The target was an HPt domain-containing protein from a Gammaproteobacteria bacterium.

Target sequence: MNDEWGVFDLARYTENFAALDGAAQCEIWTHLQVALTEALSSFENQGLQSNMQTAHQLASALGSIGLIRAGLYFQWIEREAQIPPYASPPNQVIEGLLLRLPVLQKELLRLP

Starting nanobody, numbered sequentially rather than by an antibody scheme: EVQLVESGGGLVQAGGSLRLSCVASGITIGNEAMAWYRQPPGNERDWVATIVRDRTMYADSVKGRFTVSRDNAKNTLYLQMNSLEPEDTATYYCWDIFTGIWGQGTLVTVSS

All structures and outcomes described here were computed, and none was measured experimentally.

When W95H+I97N was introduced into the starting design, the initial baseline, predicted binding declined sharply. In the binder's CDR3, W95 had rested against target T30 and Q33, and I97 against target Q33 and T37. The mutant could not be placed reliably on the target. Both replacements offered less nonpolar surface, a plausible cause, although their effects could not be separated.

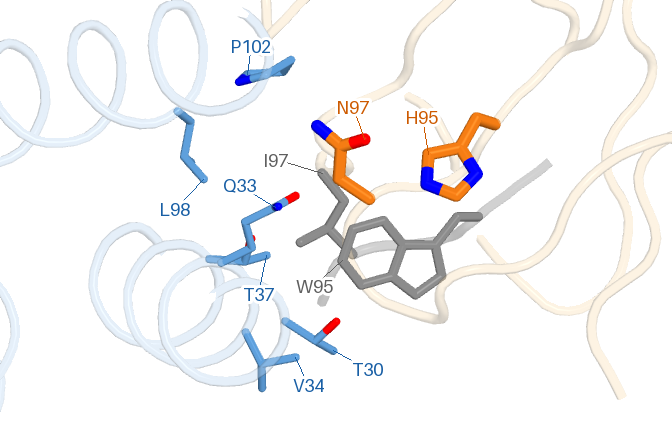
W95H+I97N near target T30, Q33 and T37, with old side chains in gray, new ones in orange and target residues in blue. Only one of the repeated predictions is pictured each time, with dashes for its possible hydrogen bonds; the text counts only contacts that most of the models share.

Checked in silico, I97V alone proved a large step down. It left the binding mode uncertain, although valine keeps the branched, hydrophobic character of isoleucine and lacks only a methyl group. The fit against target Q33 and T37 apparently depended on the longer side chain.

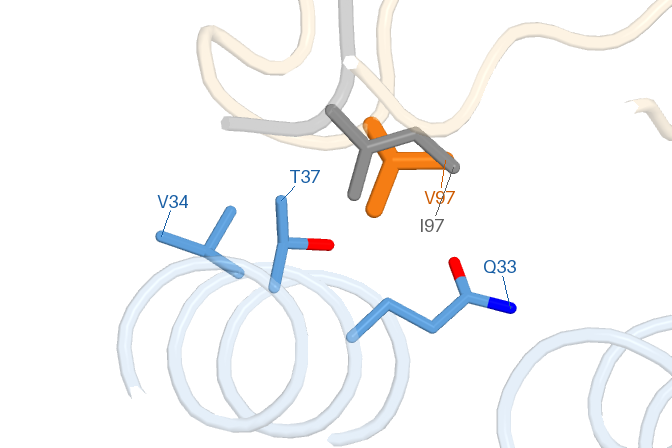
I97V beside target Q33, V34 and T37.

A33P+I97V, compared with the baseline, was predicted to reduce affinity. In CDR1, A33 had only grazed target T37 and L98, whereas proline made fuller contact with both. Binder V97 kept target Q33 but lost T37, and framework W47 lost target K106. The decline was smaller than with I97V alone, suggesting that proline partly compensated for the shorter side chain.

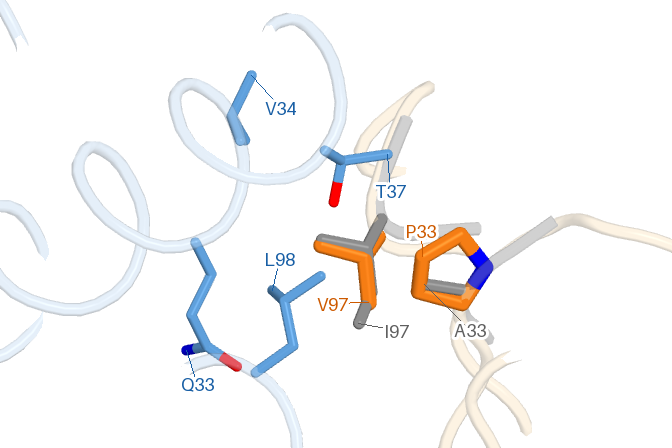
A33P+I97V with target Q33, V34, T37 and L98.

Under R55L+G100L, predicted affinity fell steeply. R55, in CDR2, had formed a salt bridge with target E95 and lain against target M1 and L99, while G100, in CDR3, had made no consistent contact. No dependable complex emerged. Leucine could not replace the ionic interaction, but the loss of a flexible glycine may also have disturbed CDR3.

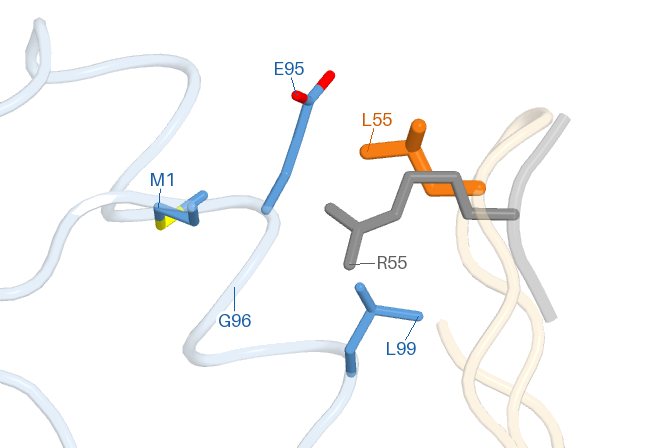
R55L near target M1, E95 and L99.

For F98L, the comparison with the baseline returned better predicted binding. Leucine at this CDR3 position touched target T37 and E38, just as phenylalanine had, so the contacts did not explain the gain. A smaller, more flexible side chain may have settled more easily against the polar helix surface. This mutant became the baseline.

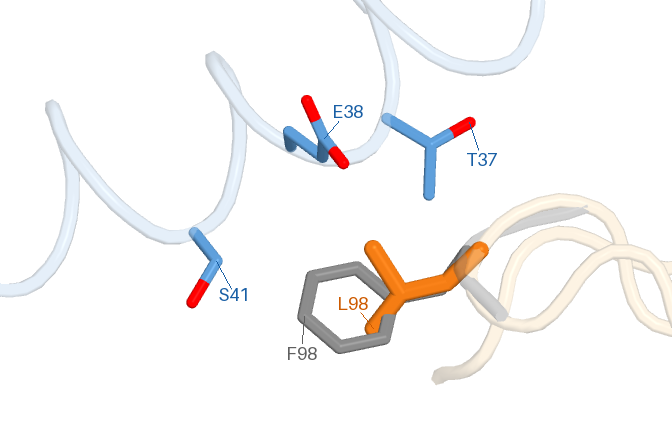
F98L beside target T37, E38 and S41.

In the presence of G30S+E32N+T99S, modelled binding appeared enhanced. None of these binder positions, in CDR1 and CDR3, contacted the target consistently before or after mutation. Altered loop conformation or the removal of a negative charge might have helped indirectly, but no single mutation could be credited. All three were carried forward.

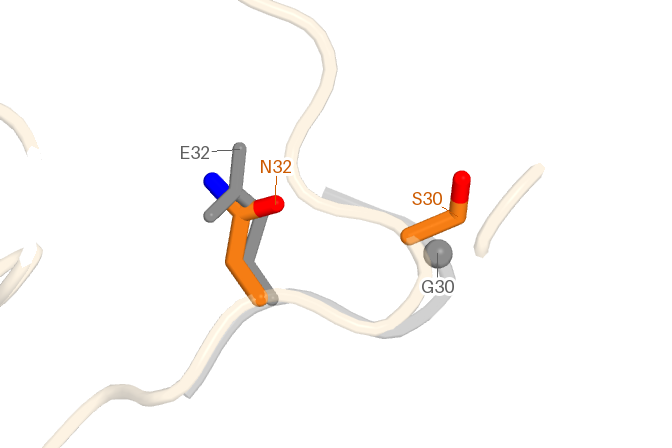
G30S+E32N, with no target residue close enough to be drawn.

When R53G was introduced, predicted binding dropped markedly. This CDR2 arginine had formed salt bridges with target E44 and E95, and without it the model could not settle on a binding mode. Because the mutation was made alone, it established the importance of the position. The likely cause was the loss of a positive charge between the glutamates, perhaps compounded by a looser backbone.

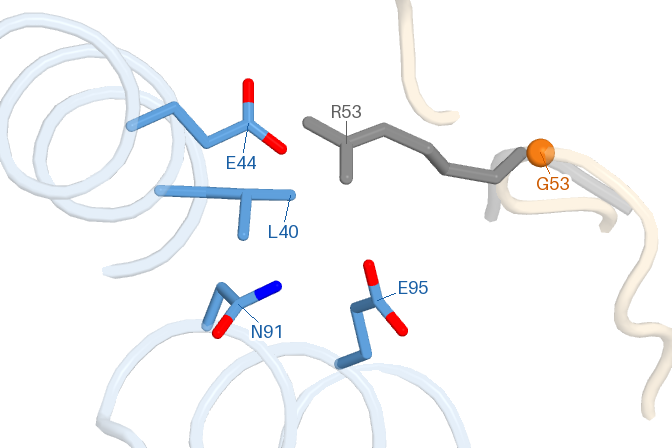
R53G, superimposed on the earlier design's pose, near target E44 and E95.

A computational check of A33F+I97N+L98I indicated much weaker binding. In the baseline, binder A33 lightly touched target T37 and L98, binder I97 met target Q33 and V34, and binder L98 met target T37 and E38. The mutant had no well-defined placement. Phenylalanine may have crowded the interface, asparagine may have weakened the nonpolar contact, or isoleucine may have fitted differently from leucine.

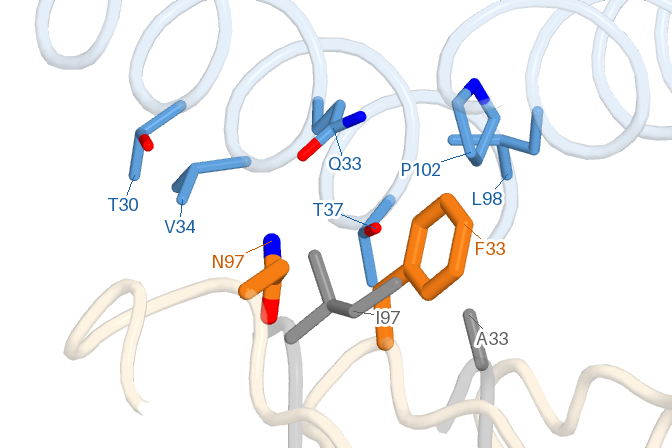
A33F+I97N near target Q33, V34, T37 and L98.

Relative to the baseline, R55E+M57I was predicted to reduce affinity greatly. Binder E55 still touched target L99, but the salt bridge to target E95 was gone. Binder I57 retained target L99 and V103 without reaching M1 as methionine had, and binder R53 lost its close packing against target E44. Reversing a charge beside an acidic patch was a likely cause, though the shorter side chain at position 57 may have contributed.

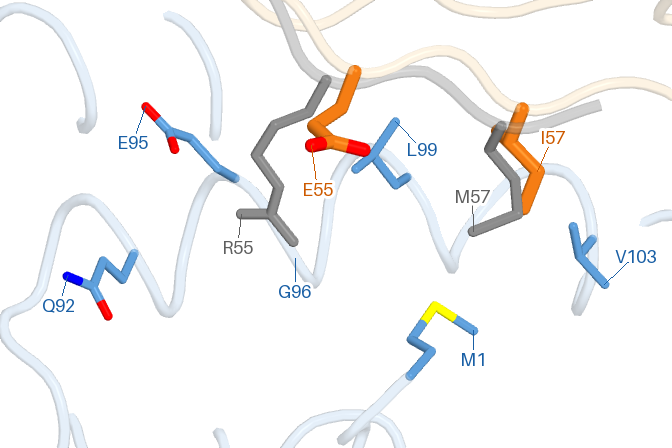
R55E+M57I with target M1, E95, L99 and V103.

Under T50A+V52A+I97L, computed affinity went down substantially. In CDR2, T50 had contacted target L99, and V52 had nestled against target E95, L98 and L99, while binder I97 had met target Q33 and V34. The mutant's position on the target was unresolved. The alanines presumably left the target leucines less well covered, and the shifted branch point at position 97 may have added to the loss.

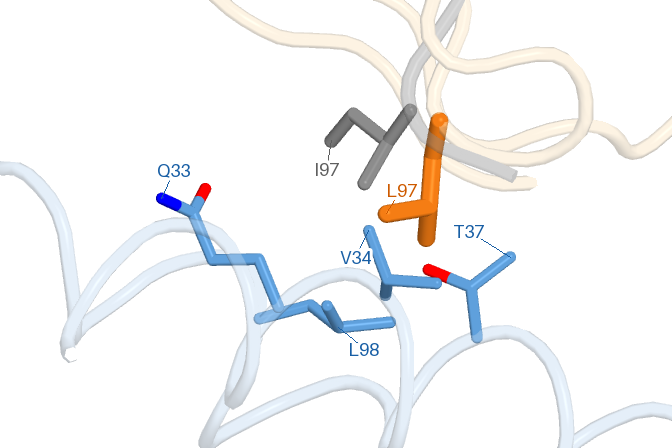
I97L, overlaid on the earlier design's pose, beside target Q33, V34 and T37.

Set against the baseline, R53K+L98R gave far better predicted binding. Binder K53 preserved the salt bridges to target E44 and E95, and leaned against E95 where arginine had leaned against E44. Binder R98 kept target T37, gave up E38 and formed a hydrogen bond to target S41. Elsewhere, binder E44 gained contact with target P112, and binder W47 and A59 with target K106. Arginine, with its aliphatic stem and polar tip, plausibly suited the polar helix face, but the gain could not be divided between the mutations. Both entered the baseline.

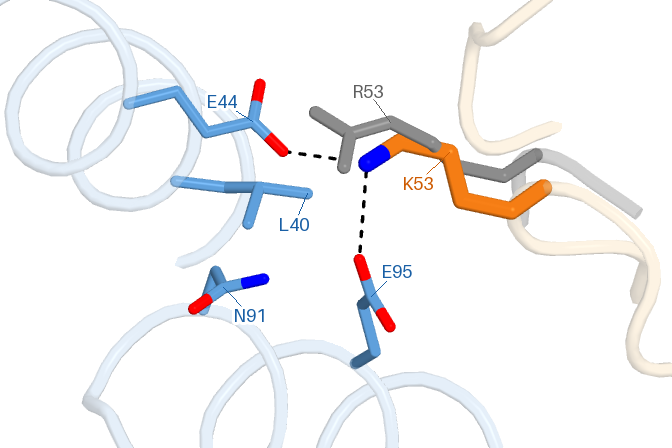
R53K near target E44 and E95.

With V52L+R55K+M57Y present, predicted binding appeared greatly diminished. These CDR2 positions had together covered target M1, E95, L98, L99 and V103, and no trustworthy arrangement was found for the mutant. Lysine retained the charge at position 55, but its reach differs from that of arginine, and the bulkier leucine and tyrosine may have overfilled a close-fitting surface.

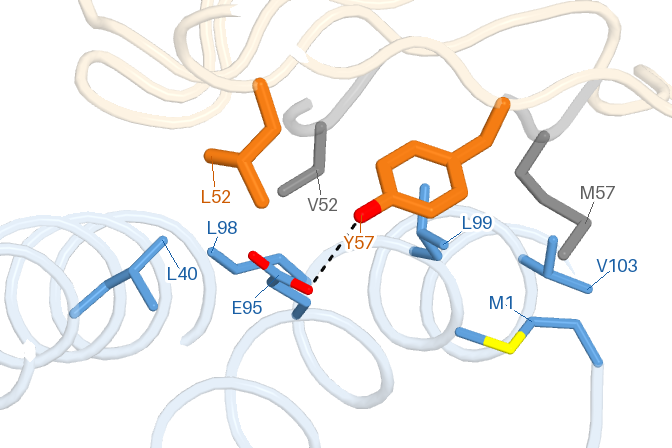
V52L+M57Y near target M1, E95, L98, L99 and V103.

When T56D+I97L was introduced, modelled binding declined severely. Binder T56, in CDR2, had merely brushed target L99, whereas binder I97 now spanned target Q33, V34 and T37. The complex became poorly defined. Aspartate brought a negative charge close to a nonpolar patch, and leucine changed the shape of an already sensitive contact, so either could have been responsible.

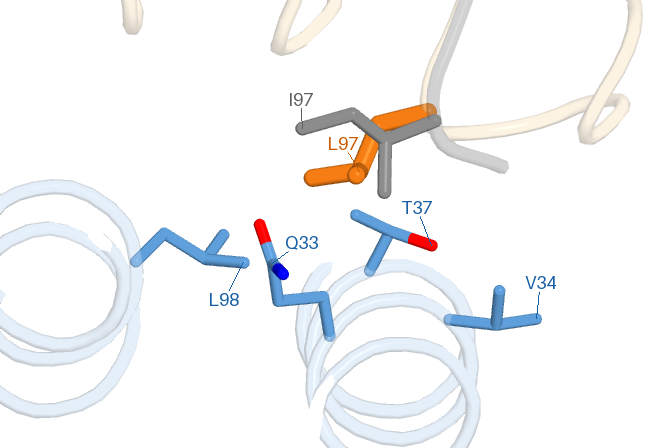
I97L, placed on the earlier design's pose, with target Q33, V34, T37 and L98.

Evaluated in silico, K53Q+I97L was a major step backward. No reliable binding mode remained. Glutamine can donate hydrogen bonds but cannot reproduce the salt bridges of binder K53 to target E44 and E95. The contact with target Q33, V34 and T37 may also have suffered, although I97L was never tested alone.

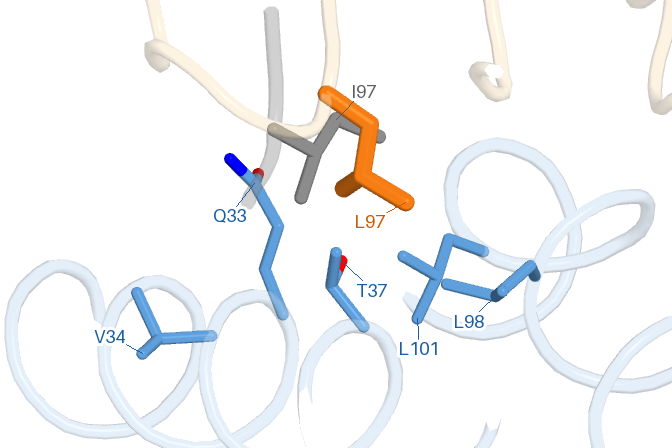
I97L near target Q33, V34 and T37.

V52T+T56S+R98G, compared with the baseline, was predicted to weaken affinity considerably. The model gave no firm placement for the mutant. Threonine resembles valine in shape but brought a hydroxyl to a site facing target L98 and L99, while serine trimmed a marginal contact with L99. Glycine removed the side chain that had touched target T37 and hydrogen-bonded to S41. Their individual costs remained unknown.

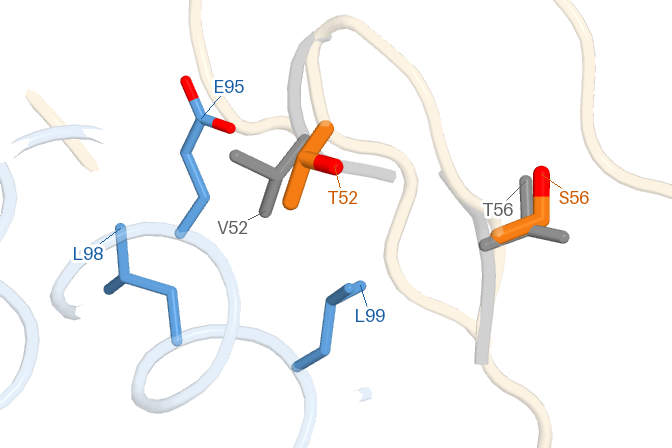
V52T+T56S, superimposed on the earlier design's pose, beside target E95, L98 and L99.

Under V52P+K53G, predicted affinity fell heavily. The mutant could not be positioned with any certainty. As in R53G, glycine eliminated the charge that had engaged target E44 and E95. Proline may also have distorted CDR2 where valine had fitted against target E95, L98 and L99.

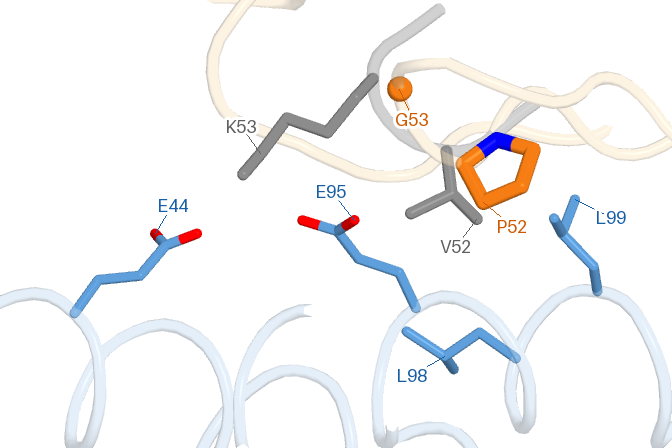
V52P+K53G, overlaid on the earlier design's pose, near target E44, E95, L98 and L99.

The best design overall carried G30S+E32N+R53K+F98R+T99S, with position 98 having passed through leucine. Its predicted binding was far better than that of the starting nanobody, and its interface was modelled with confidence.

Final sequence: EVQLVESGGGLVQAGGSLRLSCVASGITISNNAMAWYRQPPGNERDWVATIVKDRTMYADSVKGRFTVSRDNAKNTLYLQMNSLEPEDTATYYCWDIRSGIWGQGTLVTVSS

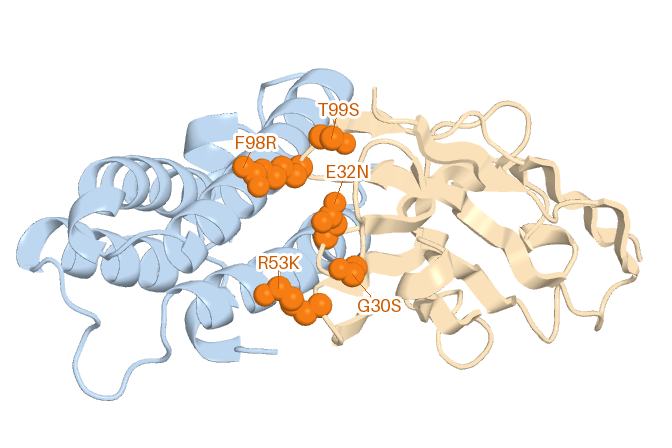
The final complex, with the target in pale blue, the binder in pale orange and side chains differing from the start as orange spheres.

Taken together, the predictions favored a binder that combined positive charge with closely fitted nonpolar side chains. In CDR2, this meant lysine or arginine at position 53 for target E44 and E95, arginine at 55 for E95, and V52 and M57 over the patch formed by target L98, L99 and V103. In CDR3, it meant tryptophan at 95 against target T30 and Q33, isoleucine at 97 against Q33, V34 and T37, and arginine at 98 reaching S41. The framework also contributed, although it was never varied. Binder W47 covered target P102, V103 and K106, binder D46 formed a salt bridge with K106, and binder D60 made a backbone hydrogen bond to target E107 despite their like charges.

The predictions argued most directly against removing the side chain at binder position 53 or shortening I97. On the weaker evidence of combined mutations, they also disfavored neutral or acidic replacements facing target E95, changes in size or polarity at binder position 52, and other substitutes for isoleucine at 97.